Designing a nanobody against a molybdopterin synthase sulfur carrier

The target is the molybdopterin synthase sulfur carrier subunit from Planctomycetaceae: MNNTSTITIRLFATLREIVGQDQLTFLWHDGLTIAELKQTLLQTYPELEPQFKAIMMARNCSYCKEAQVLQPDDEIAFIPPVSGG

The starting binder is a 125-residue nanobody: DVQLVESGGGLVNPGGSLRLSCAASGRNAPYFIMGWFRQAPGKEREFVVAIVIKRGTDDAVSLEGRFTISRDNAKNTVYLQINSLRPEDTAVYYCASSPLLIDLPPSDPRRYVYWGQGTLVTVSS

Predicted structure:
């Protein structure tokens, strides 16, 4: 069956440059958390690790934590920290 | 946790054929890509074949025509058919998958998140 629910991941600034895309699609499964999204992205793009140490996360425009459990069609933003200076 | 399990490896004669299977166990593990890699002793992991699934279409990418990939959606199983086996095909074969749709080539191991433990294929002389 190919009708699988998805999560949209939005990438900004340095994250977008590293990945080469501003939006990614992740297949949803029951129990999926933002922590799993982060781990998956880090496995694929290890260059993201410095950015993820202080990353802010938002679910449908509301800040959230890694333990947040996701629902189909959620939009998750990874928001890198403001650079000093 | 997702666990990929390969099966079907073994000893085969040159010129023969072999069919490997890959299935996820444990929780539901949907994927946009499923691929096969191999690693011979002392060598780096090498891409063999992958199937890319996007909105109900299946696109296969292969190292060469002797390798064919197919899937059985009812069993959530992916198969690697290896024809015209040669001694240089001797290797541990790994299946791999990812739930992430991204613009990396299927041959890039970084595209894959979940990996199996491998199944040994030995082609005798």
């Amino acid at each position: 069956m190919n009708n699988t629910s998805t999560i949209t991941i939005r990438l900004f600034a340095t994250l977008r440059e590293i990945v080469g895309q501003d939006q990614l699609t992740f297949l949803w499964h029951d129990g999926l958390t933002i922590a799993e999204l982060k781990q998956t992205l880090l496995q694929t793009y290890p260059e993201l690790e410095p950015q993820f140490k202080a990353i802010m996360m938002a679910r449908n425009c509301s800040y959230c934590k890694e333990a947040q459990v996701l629902q189909p069609d959620d939009e998750i933003a990874f928001i890198p920290p403001v650079s000093g200076g | 946790d997702v666990q990929l399990v390969e099966s079907g490896g073994g000893l085969v004669n040159p010129g023969g054929s072999l069919r490997l299977s890959c299935a996820a166990s444990g929780r539901n593990a949907p994927y946009f890509i499923m691929g096969w890699f191999r690693q011979a002793p002392g060598k780096e992991r090498e891409f063999v074949v992958a199937i890319v699934i996007k909105r109900g279409t299946d696109d296969a990418v292969s190292l060469e025509g002797r390798f064919t990939i197919s899937r059985d959606n009812a069993k959530n199983t992916v198969y690697l058919q290896i024809n015209s086996l040669r001694p240089e095909d001797t290797a541990v074969y790994y299946c791999a998958s990812s739930p992430l749709l991204i613009d990396l080539p299927p041959s890039d191991p970084r595209r894959y998140v979940y990996w199996g433990q491998g199944t040994l294929v030995t082609v005798s002389s």

The site spans a strand and a helix of the target. The binder's CDR3 loop pairs its backbone with strand residues T25 and L27 and sets a leucine among the target's L24, F26, T40 and L41. CDR1 lies alongside, reaching the target's L27, H29 and E36. Numbering is sequential along each chain and follows no antibody scheme.

Every structure and binding effect here comes from computation, not experiment. Each round alters the reference, meaning the best design so far, and all substitutions are in the binder.

Round 1 tries D103H in CDR3, where the aspartate rests against the target's Q21 and hydrogen-bonds to it through the backbone. In terms of predicted binding, this is a large step backward. The variant cannot be placed reliably on the target, so the cause is uncertain, though the ring may be too bulky here.

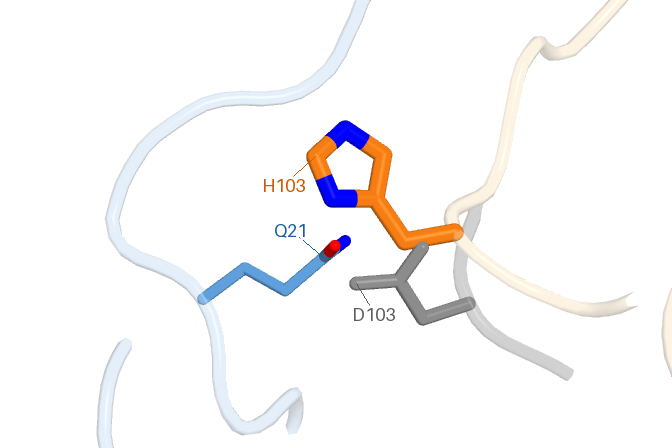
D103H beside the target's Q21, with the old side chain in gray, the new one in orange and the target in blue. Throughout, dashed lines are the polar contacts of just the one model drawn; only those that persist from model to model count as bonds in the text.

Round 2 combines N28H and F32M in CDR1. N28 grazes the target's H29, while F32 lies across its T25 and L27. Relative to the reference, the pair makes the modelled interaction much weaker. The histidine hydrogen-bonds to H29, but the methionine keeps only L27. The binder's R27 also loses its polar links to the target's H29 and E36, and its Y114 lets go of E36. Either substitution could be responsible.

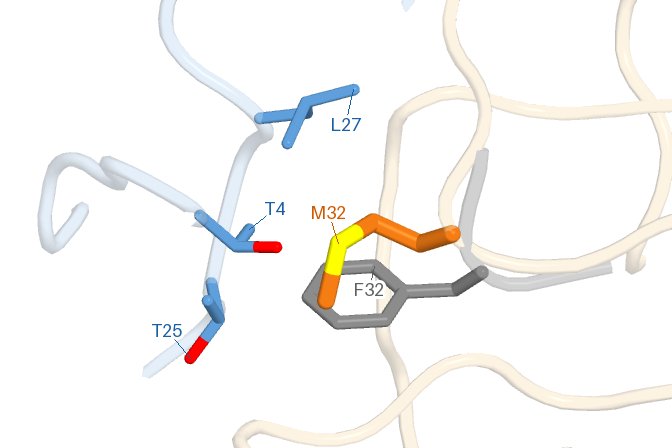
F32M with the target's T4, T25 and L27.

Round 3 makes F32E alone, replacing the same ring over the target's T25 and L27. Predicted affinity goes down sharply. The glutamate hardly reaches L27, and although the binder's L101 picks up that residue, its D103 leaves the target's Q21. A charged side chain is probably a poor cover for this largely nonpolar patch.

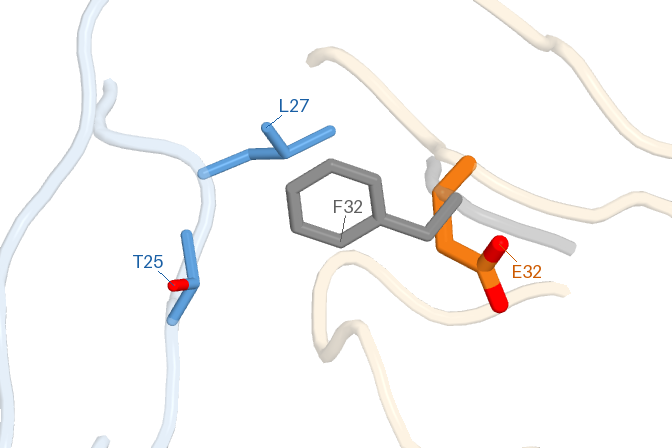
F32E with the target's T25 and L27.

Round 4 pairs F32M, again over the target strand, with K54V at a CDR2 position that has no lasting contact. In this variant, the bond with the target is predicted to be far weaker than in the reference. No dependable binding arrangement emerges. Losing the aromatic ring is a plausible cause, but the valine's share is unknown.

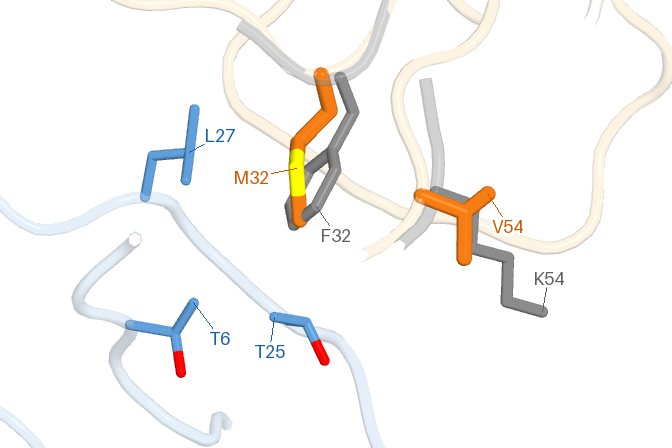
F32M and K54V with the target's T6, T25 and L27.

Round 5 brings I53L and L100F. I53 only brushes the target's N2, whereas L100 is the leucine seated between strand and helix. The affinity forecast is a steep decline from the reference. The binder finds no convincing position on the target. Phenylalanine may overfill the leucine's pocket, although I53L could also contribute.

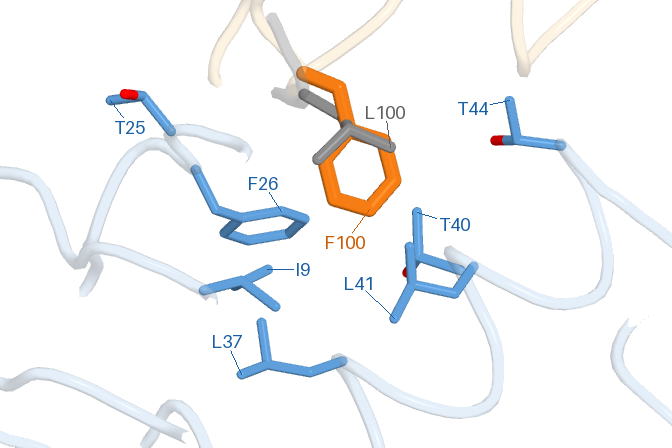
L100F among the target's I9, F26, L37, T40, L41 and T44.

Round 6 tests L100I in that pocket together with I102F, whose original isoleucine leans on the target's L24. For predicted binding, the pair is a major step backward. The modelled complex is too uncertain to read contacts from. Branching nearer the backbone at 100, or extra bulk at 102, might spoil the loop's fit.

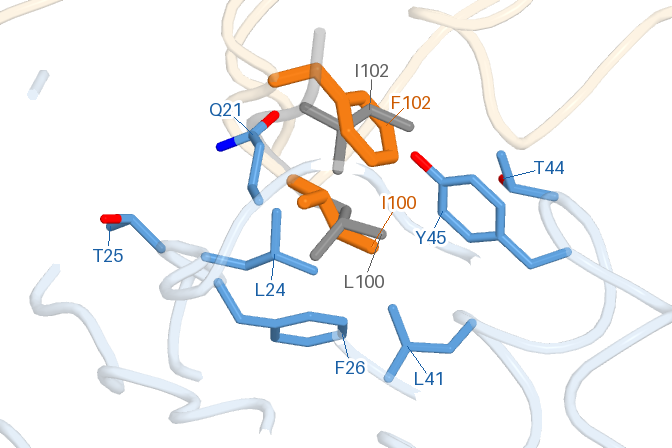
L100I and I102F with the target's L24, F26, L41 and Y45.

Round 7 makes A29S at a CDR1 position with no persistent target contact. Relative to the reference, it makes the computed interaction weaker. The serine finds no partner either, while the salt bridge from the binder's R110 to the target's E47 disappears. Local contacts do not explain the result.

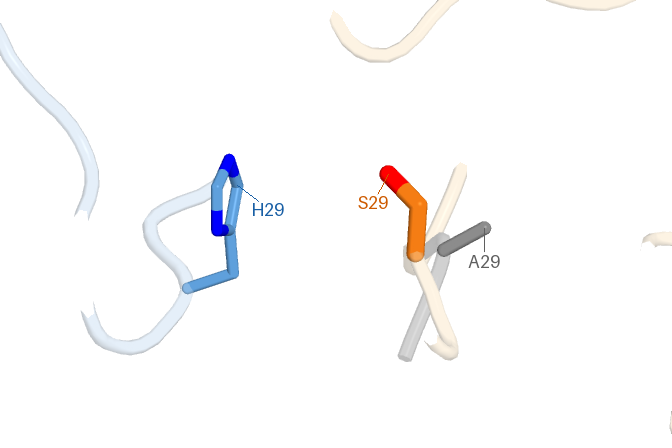
A29S with the target's H29.

Round 8 combines F32Q, at the ring covering the target's T25 and L27, with L104V, at a leucine that skims its T44 and Y45. Predicted affinity goes down. The glutamine makes only faint contact with L27, and the valine with Y45. Reduced cover of the strand may again matter, though the two effects cannot be separated.

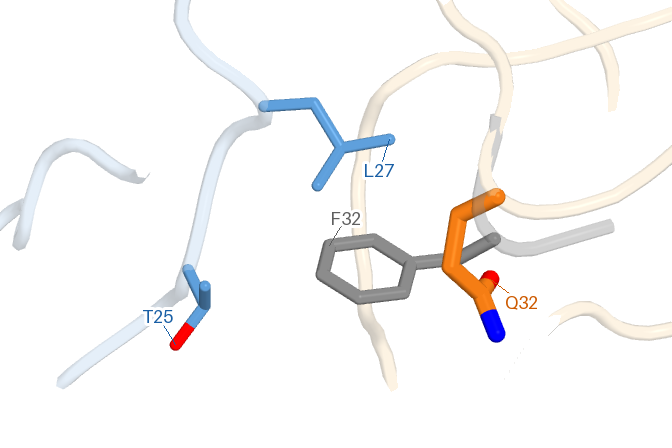
F32Q with the target's T25 and L27.

Round 9 introduces G56Y and L104R. G56, in CDR2, has no regular partner, and L104 sits at the edge of the target's T44 and Y45. In terms of predicted binding, the pair is an improvement, and it becomes the reference. The tyrosine rests on the target's M1, while the arginine hydrogen-bonds to the T44 backbone and lies along Y45. The binder's K54 also gains a backbone hydrogen bond to the target's N2, although its R110 loses the salt bridge. Both substitutions plausibly help by widening the interface.

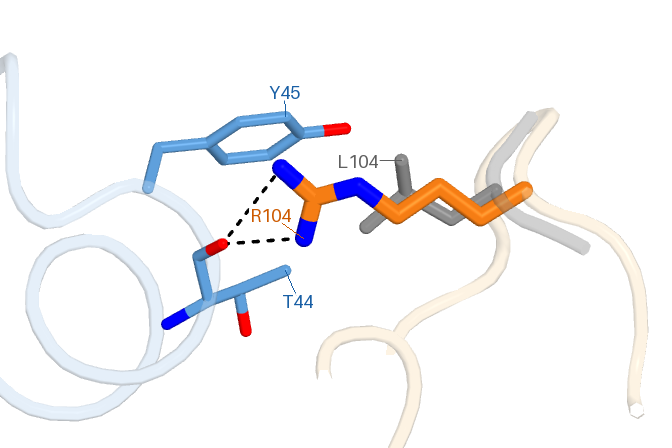
L104R with the target's T44 and Y45.

Round 10 adds N28H and I102D. In the current reference, N28 has no stable contact and I102 touches the target's Y45. The pair makes the modelled interaction stronger, and both are carried forward. The histidine has no steady partner here, but the aspartate hydrogen-bonds to Y45, and the binder's D103 and R104 gain hydrogen bonds to the target's Q21 and T44, respectively. This polar network is the likelier explanation, though the round does not isolate it.

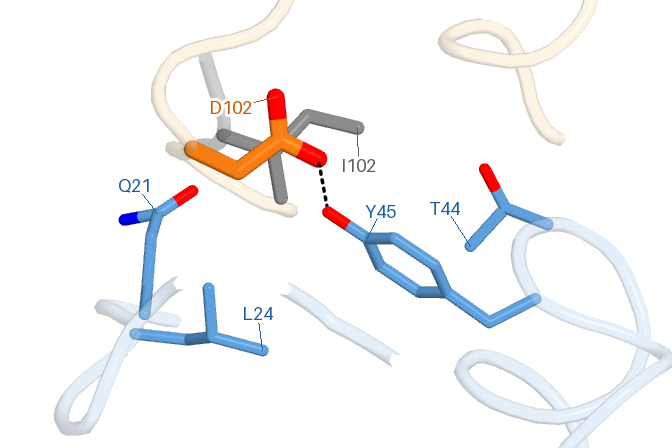
I102D with the target's Q21, L24, T44 and Y45.

Round 11 tries R55G and R104L. R55 pairs backbones with the target's N2, and R104 hydrogen-bonds to its T44 and Y45. Predicted affinity falls a long way. The glycine loses N2, and the leucine still touches Y45 but makes none of the arginine's hydrogen bonds. Stripping polar contacts from two regions at once probably accounts for the drop.

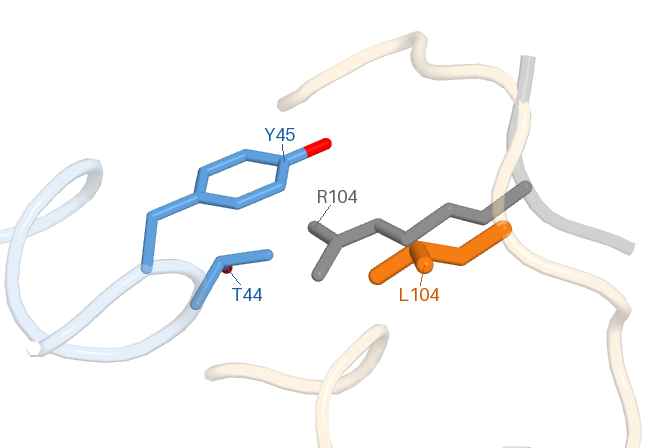
R104L with the target's T44 and Y45.

Round 12 makes L101G and D102H. L101 lies against the target's T25 and pairs with its backbone, while D102 hydrogen-bonds to the target's Y45. The variant is expected to hold the target far more weakly than the reference does. No trustworthy complex results. Glycine could loosen the paired backbone, and histidine could disturb the polar network.

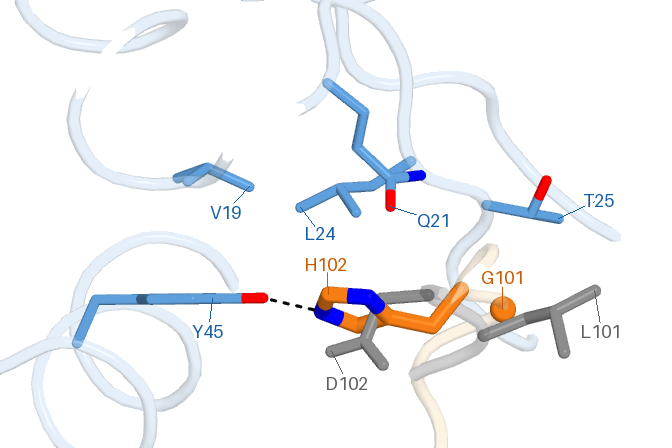
L101G and D102H with the target's Q21, L24, T25 and Y45.

Round 13 tests P30G in CDR1, where the proline now only grazes the target's L27. The affinity prediction is an improvement, so this variant becomes the reference. Glycine touches L27 just as lightly. The binder's V113 gains contact with the target's Q43, while its L101 and R104 lose some packing. These shifts offer no clear explanation, but removing a rigid proline may let the loop settle more comfortably.

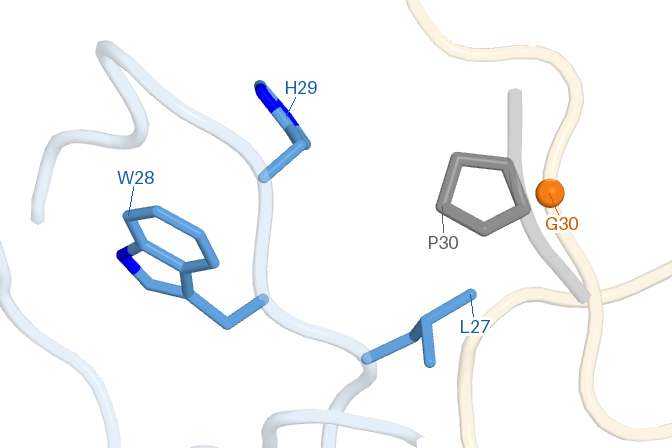
P30G with the target's L27, W28 and H29.

Round 14 makes I53V, shortening a side chain that now rests on the target's N2. For predicted binding, this is neither a gain nor a loss, and the reference keeps I53. The valine touches the target's M1 instead, and the binder's R55 and T57 lose their backbone hydrogen bonds to N2. The target's chain end seems to tolerate more than one arrangement.

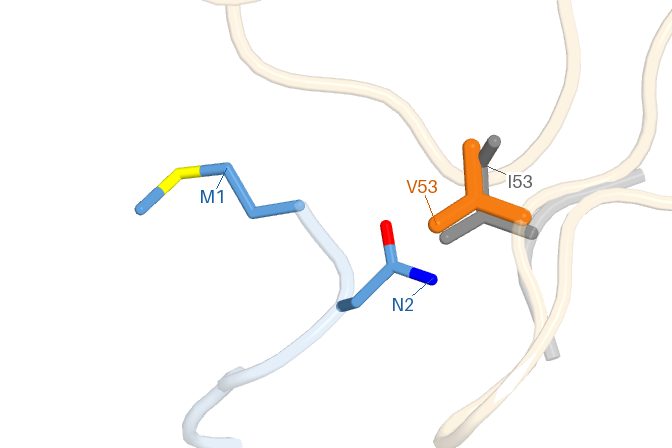
I53V with the target's M1 and N2.

Round 15 tries D102Y, replacing the aspartate bonded to the target's Y45. Relative to the reference, it makes the computed interaction much weaker. The new ring lies on the target's L24, the Y45 bond is gone, and the binder's D103, R104 and R110 lose hydrogen bonds to the target's Q21 or T44. As a lone substitution, it suggests that the small acid supports a network that added bulk cannot replace.

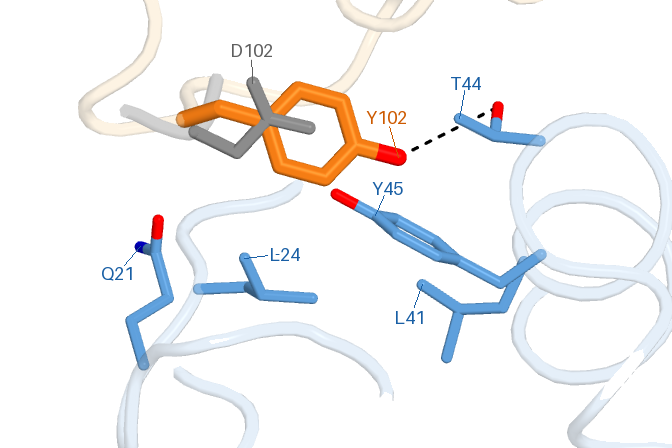
D102Y with the target's Q21, L24, L41, T44 and Y45.

Round 16 combines G30I and K54Q. G30 lightly touches the target's L27, and the K54 backbone hydrogen-bonds to its N2. Predicted affinity drops steeply. The isoleucine makes fuller contact with L27, but binder positions 53 to 55 all lose their hold on N2. Bulk at 30 may shift the binder, or the glutamine may unsettle CDR2.

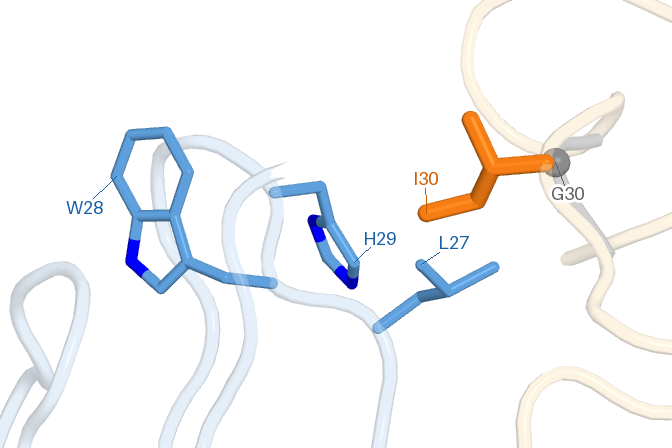
G30I with the target's L27, W28 and H29.

Round 17 restores two starting residues with Y56G and D102I, at positions that contact the target's M1 and Y45, respectively. In this variant, the modelled bond with the target is weaker than in the reference. The isoleucine settles on the target's L24, the glycine has no partner, and binder residues 53 to 55 release the target's N2. Extra helix contact by the binder's L100 apparently does not compensate.

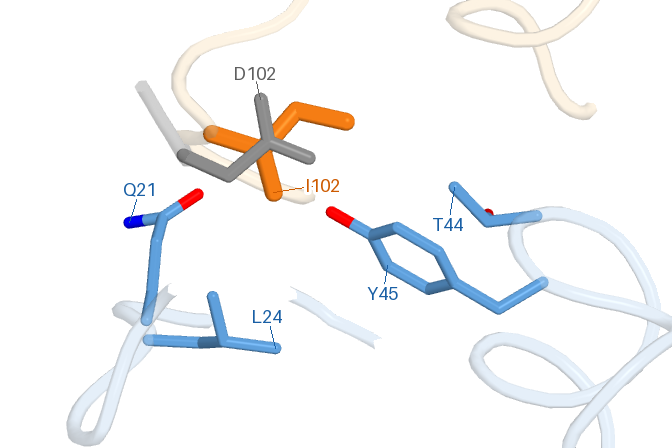
D102I with the target's Q21, L24, T44 and Y45.

Round 18 makes D103N and Y112F. D103 hydrogen-bonds to the target's Q21 through both backbone and side chain, while Y112 just reaches its T44. Computed affinity shows no real departure from the reference, and neither substitution is kept. The asparagine loses the side-chain bond but retains the backbone bond and packing, and the phenylalanine remains peripheral. Size and shape may matter more than charge at 103.

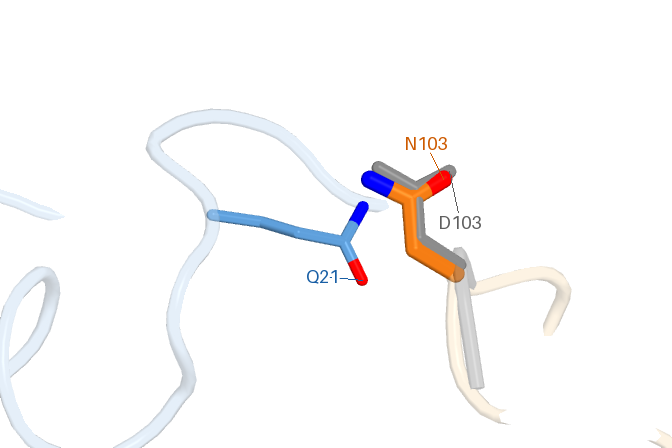
D103N with the target's Q21.

The best design is the one from round 13, which carries N28H, P30G, G56Y, I102D and L104R and is predicted to bind far better than the start. In its confidently modelled interface, the binder's H28 hydrogen-bonds to the target's H29, and CDR2 gathers around the target's M1 and N2.

Its sequence is: DVQLVESGGGLVNPGGSLRLSCAASGRHAGYFIMGWFRQAPGKEREFVVAIVIKRYTDDAVSLEGRFTISRDNAKNTVYLQINSLRPEDTAVYYCASSPLLDDRPPSDPRRYVYWGQGTLVTVSS

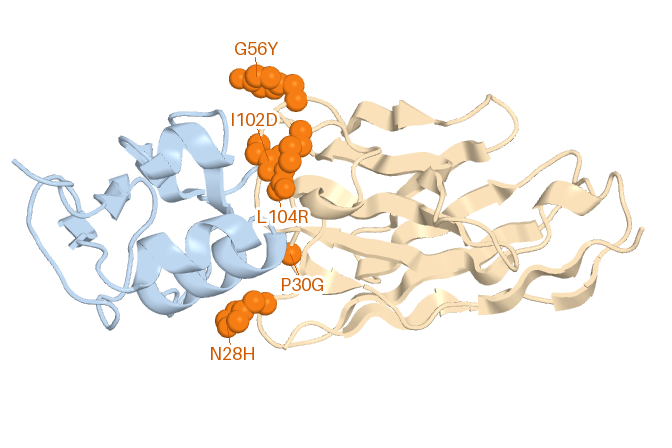
The whole final complex, with the target in pale blue, the binder in pale orange and the side chains that differ from the start as orange spheres.

Against this target, the predictions favor a nonpolar center with polar edges. At the center, the binder's P99 and L101 pair with the target strand's backbone, L100 sits among the target's L24, F26 and L41, and the binder's aromatic F32 covers the strand. Every variant that replaces F32, L100 or L101 fares worse, though only F32E is tested alone.

Around the target's Q21, T44 and Y45, the predictions favor hydrogen-bonding side chains: aspartate at binder position 102, aspartate or asparagine at 103, and arginine at 104. They also prefer glycine at 30 and a CDR2 that reaches the target's N-terminus, with tyrosine at 56 and either isoleucine or valine at 53. The support for the binder's H28, Y56 and R104 comes only from paired substitutions. The predictions argue against rings at 102, histidine at 103, serine at 29, a negative charge at 32, and trading the polar edge of CDR3 for more hydrophobic contact.